# Shaping a nanobody interface against XisI

The target was the XisI protein from Bacteroidota, and the sequence used may represent one domain of it. Its binding site combined strands bearing exposed leucines, the edge of a helix, and loops with both nonpolar and polar side chains.

Target sequence: MEKIKQYQQIIASTLKEYATSNVPGMEDEVLLDFENNHFQLVTVGWNDGKYLFLPLFHLDIKPDGKIWLMVNNTDVRIAEVLVTKGVPRMDIVLGFQPQAIREYSDYAAA

Starting nanobody, 113 residues: QVQLQESGGGLVQAGGSLRLSCAASGNLSSIIMMGWYRQAPGKEREFVAAIILEDFTVYADSVKGRFTISRDNAKNTVYLQMNSLKPEDTAVYYCASMLGRYWGQGTQVTVSS

In silico complex, binder last:
């Protein structure tokens, strides 16, 4: 339980770090659901009559305390960022990959 | 780690054209948000253009209609086609990931009157 709260804070601070809103017309929004352990950074907005809604990161903390990286649509190696902030590699799952592929990564398979 | 290297700058007369290239050392297809910035002497770095996903493009008002950003993931390259160049476009042009984590070293564009 203390581990889950620690991971919530690490994830929240990490997503806020990447919410730069540096593209005109686009807003980077940090969505934090501490009750259900869903965390997202999204870029959303209008430019020249075109609309974009694009999740940049989506992370879940599962009941066993592991962090599942469900979306990474960026050039940031966010799993390694979490490791540098104190999350053990075996508490991170690359959830956007099929389980067979996760067996070959440096992170947990499940 | 992605490394970015700009090329294609140079000296051109007003009204001319240049095509800048940004070569990535990593897998560009995993980088959804790419952009170009520029910095003129004595001025702050300013946004020029961005491409998000394959074809969601954003331009600064000062270049809209004259510049076109595009990407070719098979060649790991982002392009900036610059047409109808003006002396005020003179600057060092930088390619960057739009989360700001990777920047190129810059390429000089000089537009003579």
């Amino acid at each position: 339980m203390e581990k889950i709260k620690q991971y919530q804070q690490i994830i929240a601070s990490t997503l806020k770090e990447y919410a730069t809103s540096n593209v005109p017309g686009m807003e980077d929004e940090v969505l934090l659901d501490f009750e259900n352990n869903h965390f997202q950074l999204v870029t959303v907005g209008w430019n020249d009559g075109k609309y974009l809604f694009l999740p940049l990161f989506h992370l879940d903390i599962k009941p066993d305390g592991k962090i599942w990286l469900m979306v990474n649509n960026t050039d940031v190696r966010i799993a390694e960022v979490l490791v540098t902030k104190g999350v053990p590699r075996m508490d991170i799952v690359l959830g956007f990959q099929p389980q067979a592929i996760r067996e070959y990564s440096d992170y947990a398979a499940a | 780690q992605v490394q970015l290297q700009e090329s294609g700058g140079g000296l051109v007369q007003a009204g001319g054209s240049l095509r800048l290239s940004c070569a990535a050392s990593g897998n560009l297809s995993s980088i959804i948000m790419m952009g170009w910035y520029r910095q003129a002497p004595g001025k702050e770095r300013e946004f020029v253009a961005a491409i998000i996903l394959e074809d969601f493009t954003v331009y600064a008002d000062s270049v809209k209609g004259r510049f076109t950003i595009s990407r070719d993931n098979a060649k790991n390259t982002v392009y900036l086609q610059m047409n109808s160049l003006k002396p005020e476009d003179t600057a060092v042009y930088y390619c960057a990931s739009m989360l700001g984590r990777y920047w190129g070293q810059g390429t000089q564009v000089t537009v003579s009157s």

Residues are numbered sequentially along each chain, not by an antibody scheme. Every structure and every effect on binding described here came from computation rather than experiment.

In the starting model, the binder's second complementarity-determining loop, CDR2, covered a largely hydrophobic surface including target Val23, Pro24, Leu52 and Leu54. CDR1 and CDR3 met the target loop from Asn73 to Asp75, while binder Met98 lay against target Asn22 and Val23. In each round, a script applied one or more mutations to the best design so far.

## The leucine surface and the Val23 loop

Round 1 changed leucine 53 to methionine, serine 97 to alanine and leucine 99 to asparagine. Leu53 had rested on target Leu54, Ser97 had hydrogen-bonded to target Asp75, and Leu99 had touched target Leu56 and Thr74. The combination was expected to reduce affinity and was dropped. No reliable binding pose emerged, so the loss of a hydroxyl and of hydrophobic packing could only be suspected.

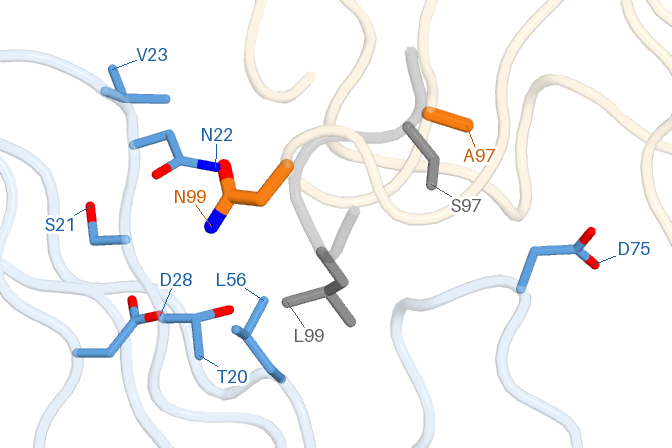
Leucine 99 to asparagine and serine 97 to alanine, with old side chains in gray, new ones in orange, and target residues including Leu56 and Asp75 in blue. Dashes in these pictures mark polar contacts in a single prediction; the text counts only contacts that most of the models share.

Round 2 mutated valine 58 to histidine, where the valine had nestled among target Val23, Pro24 and Asn47. Predicted affinity fell, and valine stayed. The variant could not be placed with confidence, but a larger, polar ring may have fitted this niche poorly.

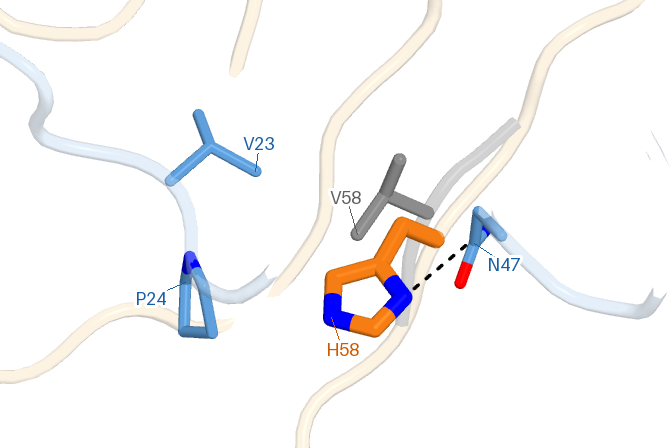
Valine 58 to histidine beside target Val23, Pro24 and Asn47.

Round 3 combined isoleucine 32 to threonine, valine 58 to methionine and serine 97 to tyrosine. The old residues had contacted target Asn73, the Val23 niche and Asp75, respectively. This set was also expected to reduce affinity, leaving the starting design in place. Its pose was uncertain, and no single mutation could be blamed.

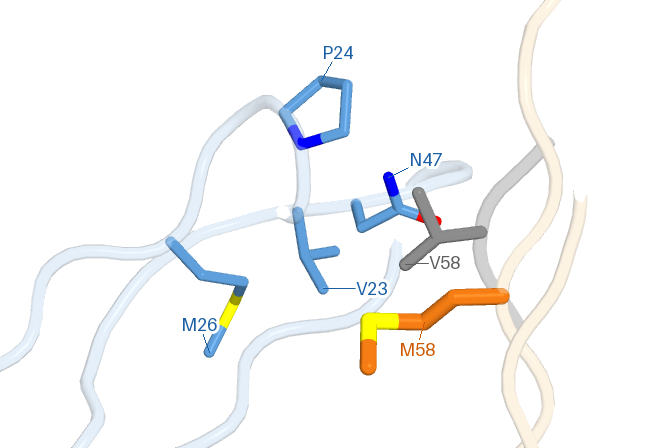
Valine 58 to methionine with target Val23, Pro24, Met26 and Asn47.

## The Asn73 loop and the Asn47 strand

Round 4 introduced serine 30 to arginine, isoleucine 32 to asparagine and glycine 100 to serine. Ser30 had grazed target Thr74 and Asp75, Ile32 had leaned on target Asn73, and Gly100 had made no consistent contact. Together the mutations were expected to enhance affinity, and the variant became the best design so far.

Asn32 still lay against target Asn73 and now hydrogen-bonded to its backbone. Ser100 bonded to target Asp75, which binder Tyr102 no longer touched, while Arg30 remained marginal. Supplying polar partners to a polar loop plausibly helped, although the individual contributions were not separated.

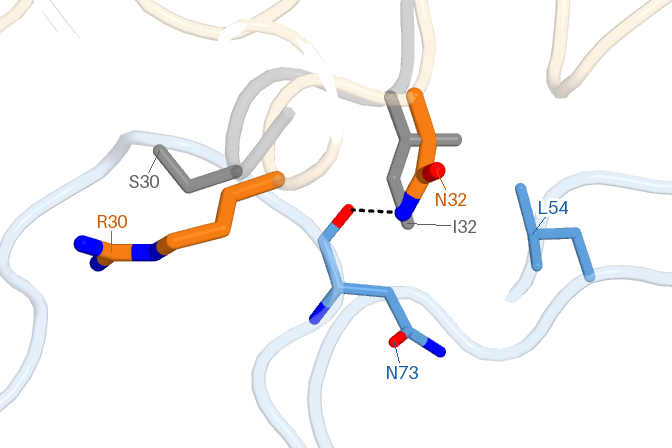
Isoleucine 32 to asparagine and serine 30 to arginine, with target Leu54 and Asn73.

Round 5 tested valine 58 to methionine alone, in the niche formed by target Val23, Pro24 and Asn47. A large reduction in affinity was predicted, and the mutation was discarded. The model gave no dependable pose. A long, flexible side chain probably could not reproduce the fit of compact, branched valine.

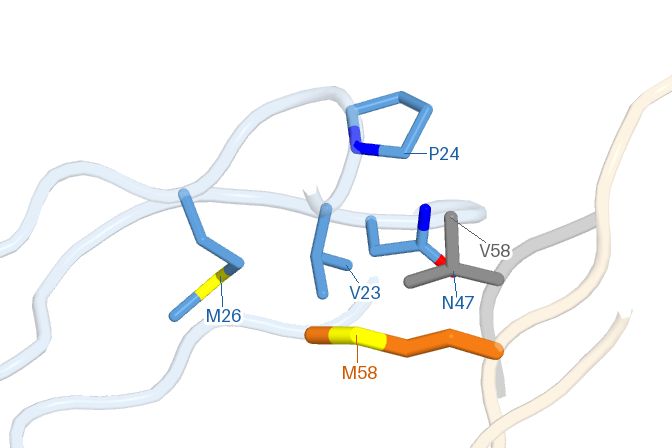
Valine 58 to methionine near target Val23, Pro24, Met26 and Asn47.

Round 6 changed the neighboring threonine 57 to alanine. Thr57 had only brushed target Asn47. Affinity was expected to remain about the same, and threonine was retained. Alanine made similarly faint contact, suggesting that this side chain mattered little.

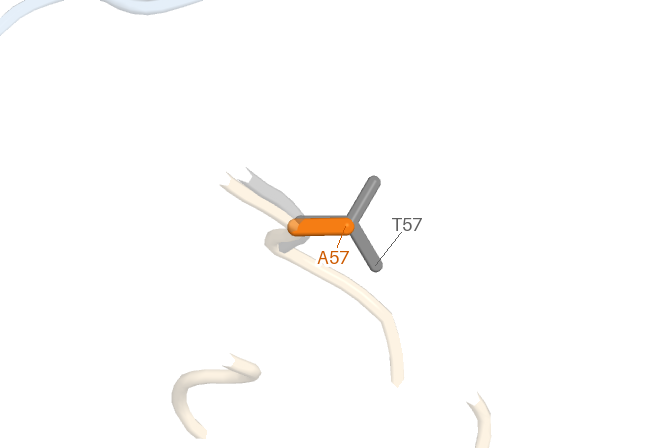
Threonine 57 to alanine, with no target residue near enough to be drawn.

Round 7 mutated arginine 30 to asparagine. The arginine had skimmed target Asn73, Thr74 and Asp75. This mutation was expected to enhance affinity and was carried forward. Asn30 hydrogen-bonded to the backbone of target Asn72, settled against Asn73 and Thr74, and formed a backbone-to-backbone bond with Asp75. Elsewhere, binder Ile52 gained contact with target Val23, while binder Val58 lost target Pro24. The shorter side chain may have let CDR1 approach the loop more closely.

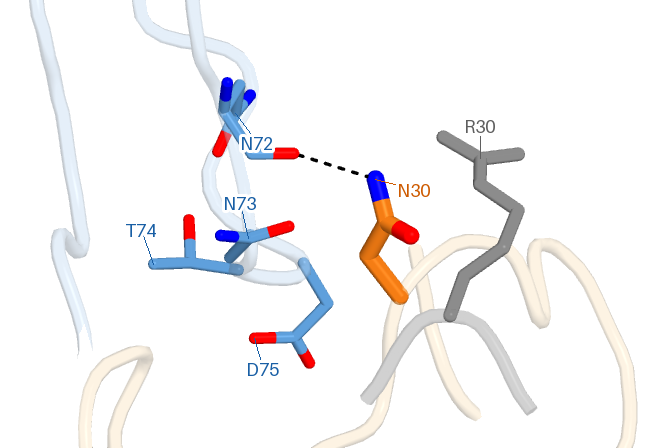
Arginine 30 to asparagine along target Asn72, Asn73, Thr74 and Asp75.

Round 8 changed aspartate 55 to glutamate, at a position in glancing contact with target Lys50. Expected affinity declined, so aspartate remained. Glu55 found no steady partner. Some packing returned elsewhere, but binder Asn30 lost its contacts with target Asn72 and Thr74, and binder Ile52 lost target Val23. Even with charge preserved, the extra length may have shifted the binder's seating.

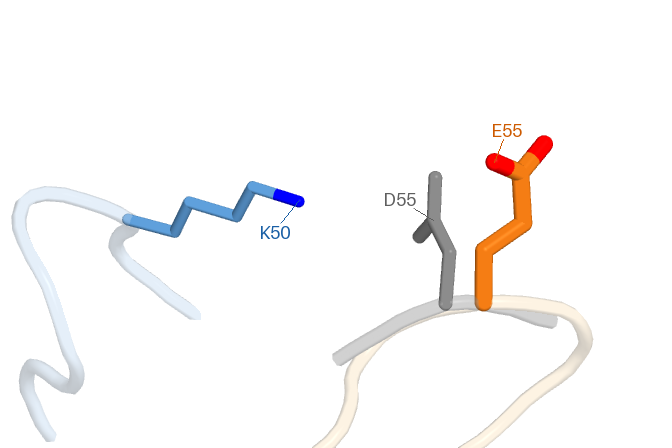
Aspartate 55 to glutamate beside target Lys50.

## Asp28 and the surrounding hydrophobic surface

Round 9 mutated methionine 33 to arginine. Met33 had made only light contact with target Asn22, Val23 and Leu56. The arginine was expected to enhance affinity and joined the best design so far.

Arg33 formed a salt bridge with target Asp28, hydrogen-bonded to Asn22 and Thr43, and lay across Val23. Arginine likely suited this spot because its nonpolar stem could cover the valine while its charged tip reached polar partners. Other contacts rearranged: binder Val58 regained target Pro24, for example, while binder Asn30 lost its bond to target Asn72.

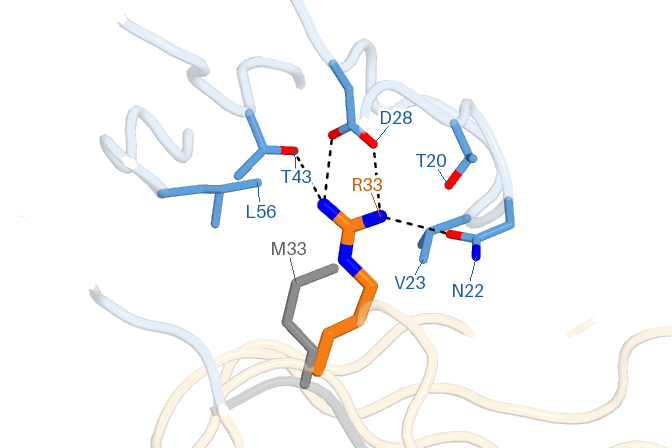
Methionine 33 to arginine among target Asn22, Val23, Asp28 and Thr43.

Round 10 combined asparagine 30 to histidine, isoleucine 52 to tryptophan and arginine 101 to lysine. Asn30 had shared a backbone bond with target Asp75, Ile52 had touched target Leu52, and Arg101 had bonded to the backbone of target Glu17. Predicted affinity dropped sharply, and none was kept.

Trp52 spread over target Val23, Met26, Thr43 and Leu52. His30 made its backbone bond with target Thr74, and Lys101 formed a salt bridge with target Glu17. However, binder Arg33 lost target Val23 and Thr43, and binder Met98 lost its backbone bond to target Asn22. The bulky tryptophan may have crowded Arg33, though it was not tested alone.

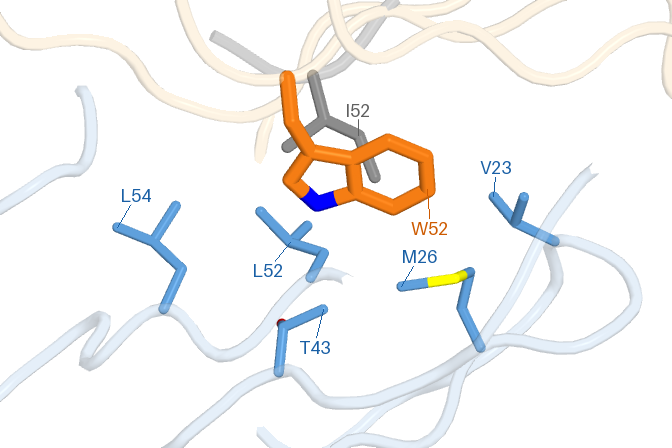
Isoleucine 52 to tryptophan with target Val23, Met26, Thr43 and Leu52.

Round 11 changed leucine 99 to phenylalanine, where leucine had rested on target Leu56 and Thr74. This was expected to reduce affinity greatly, so leucine stayed. The ring kept those partners and also reached target Tyr18, Leu41, Phe57 and Val76. Yet the hydrogen bonds from binder Ser97 to target Asp75 and from binder Met98 to target Asn22 disappeared. Accommodating the ring apparently cost its neighbors more than the added packing was worth.

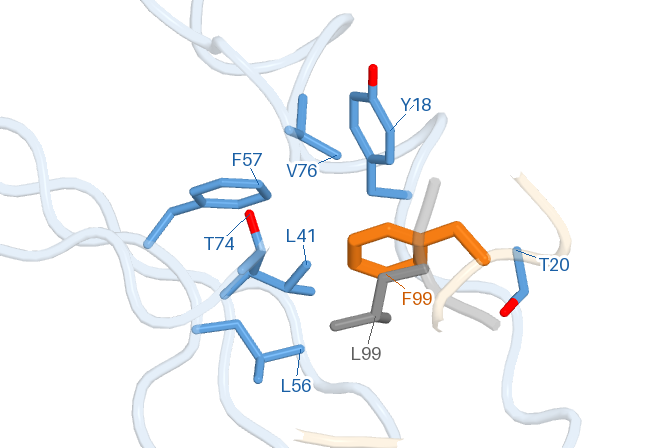
Leucine 99 to phenylalanine among target Tyr18, Leu41, Leu56, Phe57, Thr74 and Val76.

Round 12 introduced isoleucine 31 to valine, isoleucine 52 to glutamate and phenylalanine 56 to tyrosine. Ile31 had touched target Asp75, Ile52 had met target Leu52, and Phe56 had covered target Met26, Asn47, Lys50 and Leu52. A steep loss of affinity was expected, and the set was rejected. No trustworthy pose was obtained. Placing a charge against a hydrophobic surface was one plausible, unconfirmed cause.

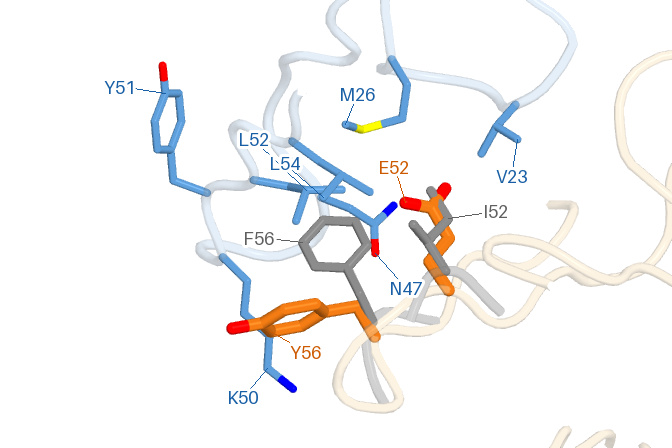
Phenylalanine 56 to tyrosine and isoleucine 52 to glutamate, overlaid on the earlier design's pose near target Val23, Met26, Lys50 and Leu52.

## The rim around Asp75

Round 13 changed serine 100 to glycine, restoring the starting residue where serine had hydrogen-bonded to target Asp75. The reversion was expected to enhance affinity and was adopted. Gly100 bonded to the same aspartate through its backbone, although binder Asn30 lost its own backbone bond there. Glycine's flexibility may have allowed a more comfortable turn. The result also suggested that serine had not driven the gain in round 4.

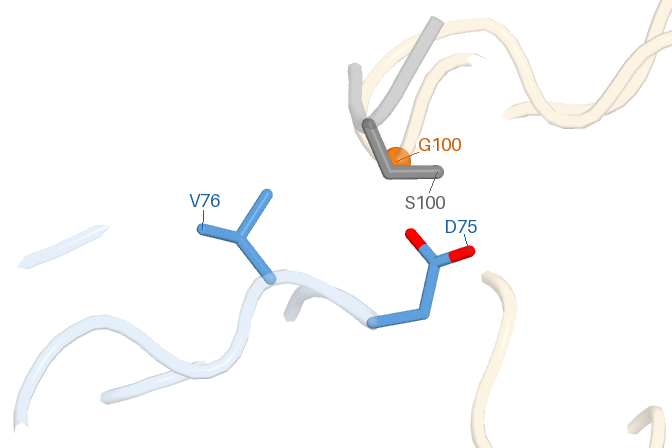
Serine 100 to glycine beside target Asp75 and Val76.

Round 14 combined asparagine 30 to serine, leucine 53 to arginine and glycine 100 to glutamine. By then Asn30 only grazed target Thr74 and Asp75, while Leu53 touched target Leu54 and Gly100 bonded to target Asp75. Lower affinity was predicted, and the variant was set aside.

Ser30 gained a backbone bond with target Asp75, and Arg53 still lay on target Leu54. Gln100 contacted target Asp75 and Val76, bonding to the aspartate's backbone. Binder Thr57 lost a backbone bond to target Asn47, but overall the contacts did not clearly explain the decline.

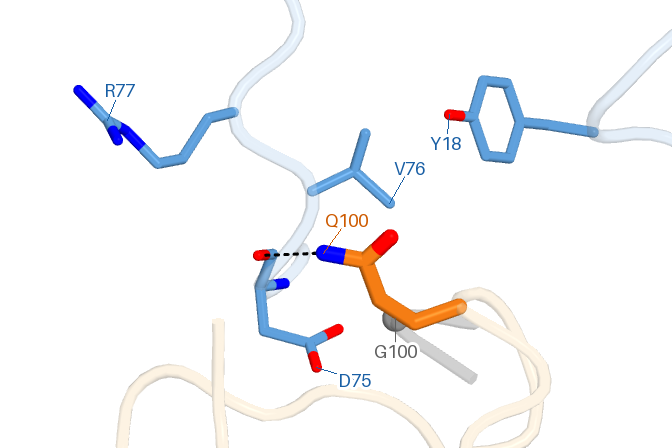
Glycine 100 to glutamine with target Tyr18, Asp75, Val76 and Arg77.

## Across the site from Val23 to Asp75

Round 15 changed arginine 33 to methionine, replacing the residue that engaged target Asn22, Val23, Asp28 and Thr43. This reversion was expected to reduce affinity substantially, and arginine was retained. Met33 touched target Leu56, but the salt bridge and hydrogen bonds vanished, and binder Ile52 and Met98 lost target Val23. Arg33 therefore seemed to support its neighbors' packing as well.

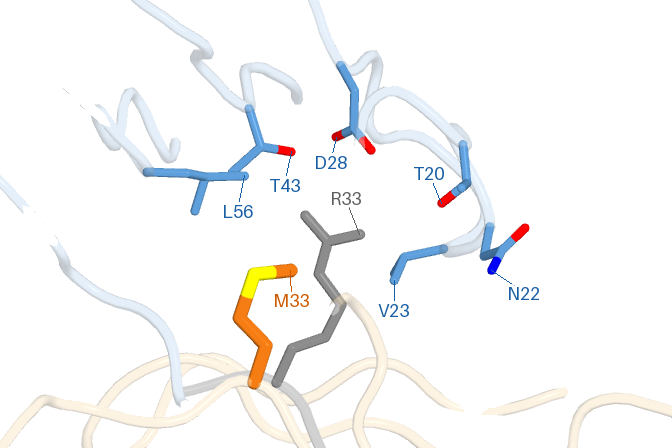
Arginine 33 to methionine near target Asn22, Val23, Asp28, Thr43 and Leu56.

Round 16 mutated isoleucine 52 to leucine, at a position lying against target Val23 and Leu52. Predicted affinity fell steeply, so isoleucine stayed. The new side chain touched the same residues, leaving the loss unexplained by contacts. The location of the side chain's branch may have mattered to the fit.

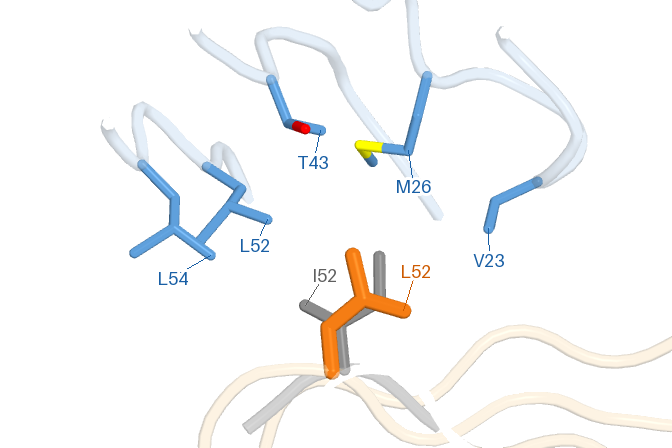
Isoleucine 52 to leucine with target Val23, Met26, Thr43, Leu52 and Leu54.

Round 17 changed valine 58 to asparagine, again where valine met target Val23, Pro24 and Asn47. The mutation was expected to reduce affinity severely and was not kept. Asn58 still touched target Val23 and Pro24, and it hydrogen-bonded to Asn47 and the Pro24 backbone, while binder Ile52 lost target Val23. The new bonds perhaps failed to repay the cost of stripping water from an amide in a largely nonpolar niche.

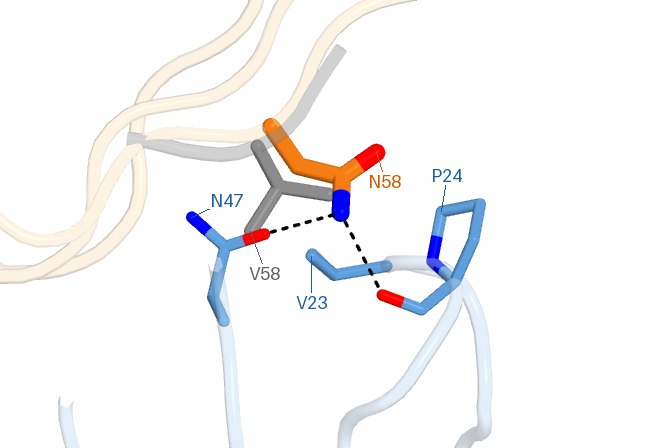
Valine 58 to asparagine beside target Val23, Pro24 and Asn47.

Round 18 mutated serine 97 to arginine, where serine had hydrogen-bonded to target Asp75. Much weaker affinity was expected, and serine remained. Arg97 formed a salt bridge with that aspartate, but binder Gly100, Arg101 and Thr57 lost their hydrogen bonds to target Asp75, Glu17 and Asn47, respectively. The charge was complementary, but the side chain was probably too large for its place.

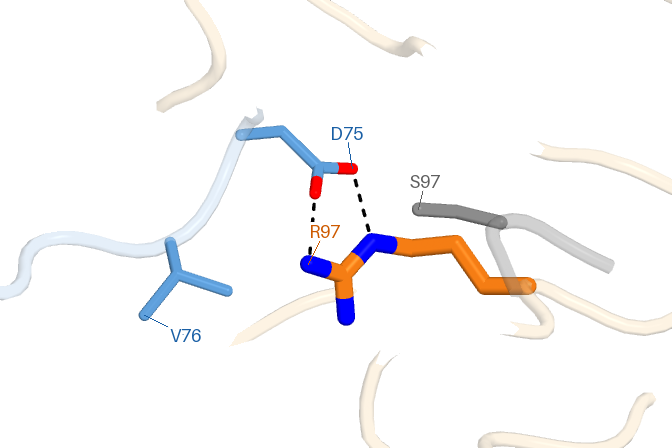
Serine 97 to arginine with target Asp75 and Val76.

## The assembled interface

The best design overall came from round 13 and was predicted to bind far more strongly than the starting nanobody. It carried serine 30 to asparagine, isoleucine 32 to asparagine and methionine 33 to arginine, all in CDR1, and its interface was modelled with confidence.

Final sequence: QVQLQESGGGLVQAGGSLRLSCAASGNLSNINRMGWYRQAPGKEREFVAAIILEDFTVYADSVKGRFTISRDNAKNTVYLQMNSLKPEDTAVYYCASMLGRYWGQGTQVTVSS

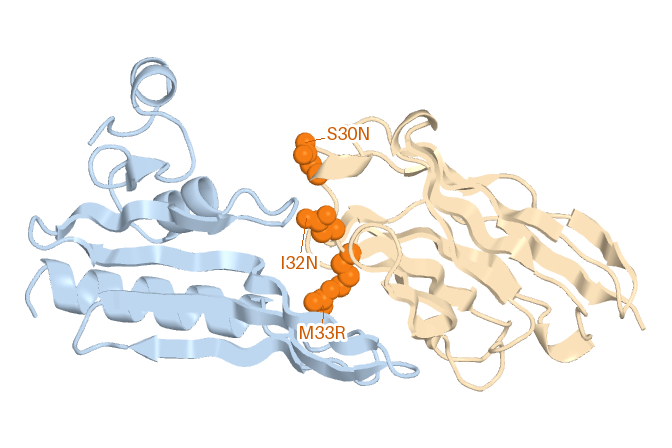
The whole final complex, with the target in pale blue, the binder in pale orange and side chains differing from the start as orange spheres.

The predictions favored a polar CDR1. The clearest case was arginine at binder position 33, reaching target Asp28, Asn22 and Thr43, which was supported by mutations in both directions. Asparagine was preferred to arginine at position 30. Asparagine at 32 bonded to the target's Asn73 backbone, although its benefit was never isolated.

In CDR2, the models favored compact, branched hydrophobic residues, specifically Ile52 and Val58 around target Val23. Binder Leu53 and Phe56 completed that surface but were never mutated alone. In CDR3, the preference was for small Ser97 and Gly100 beside target Asp75 and for Leu99 against target Leu56, with binder Met98 keeping its backbone bond to target Asn22.

The predictions argued against longer or polar side chains at binder position 58, even a leucine at 52, and extra bulk at 97 or 99. A new contact seldom improved expected affinity when it came at the expense of the hydrogen bonds and packing around Arg33 and CDR3.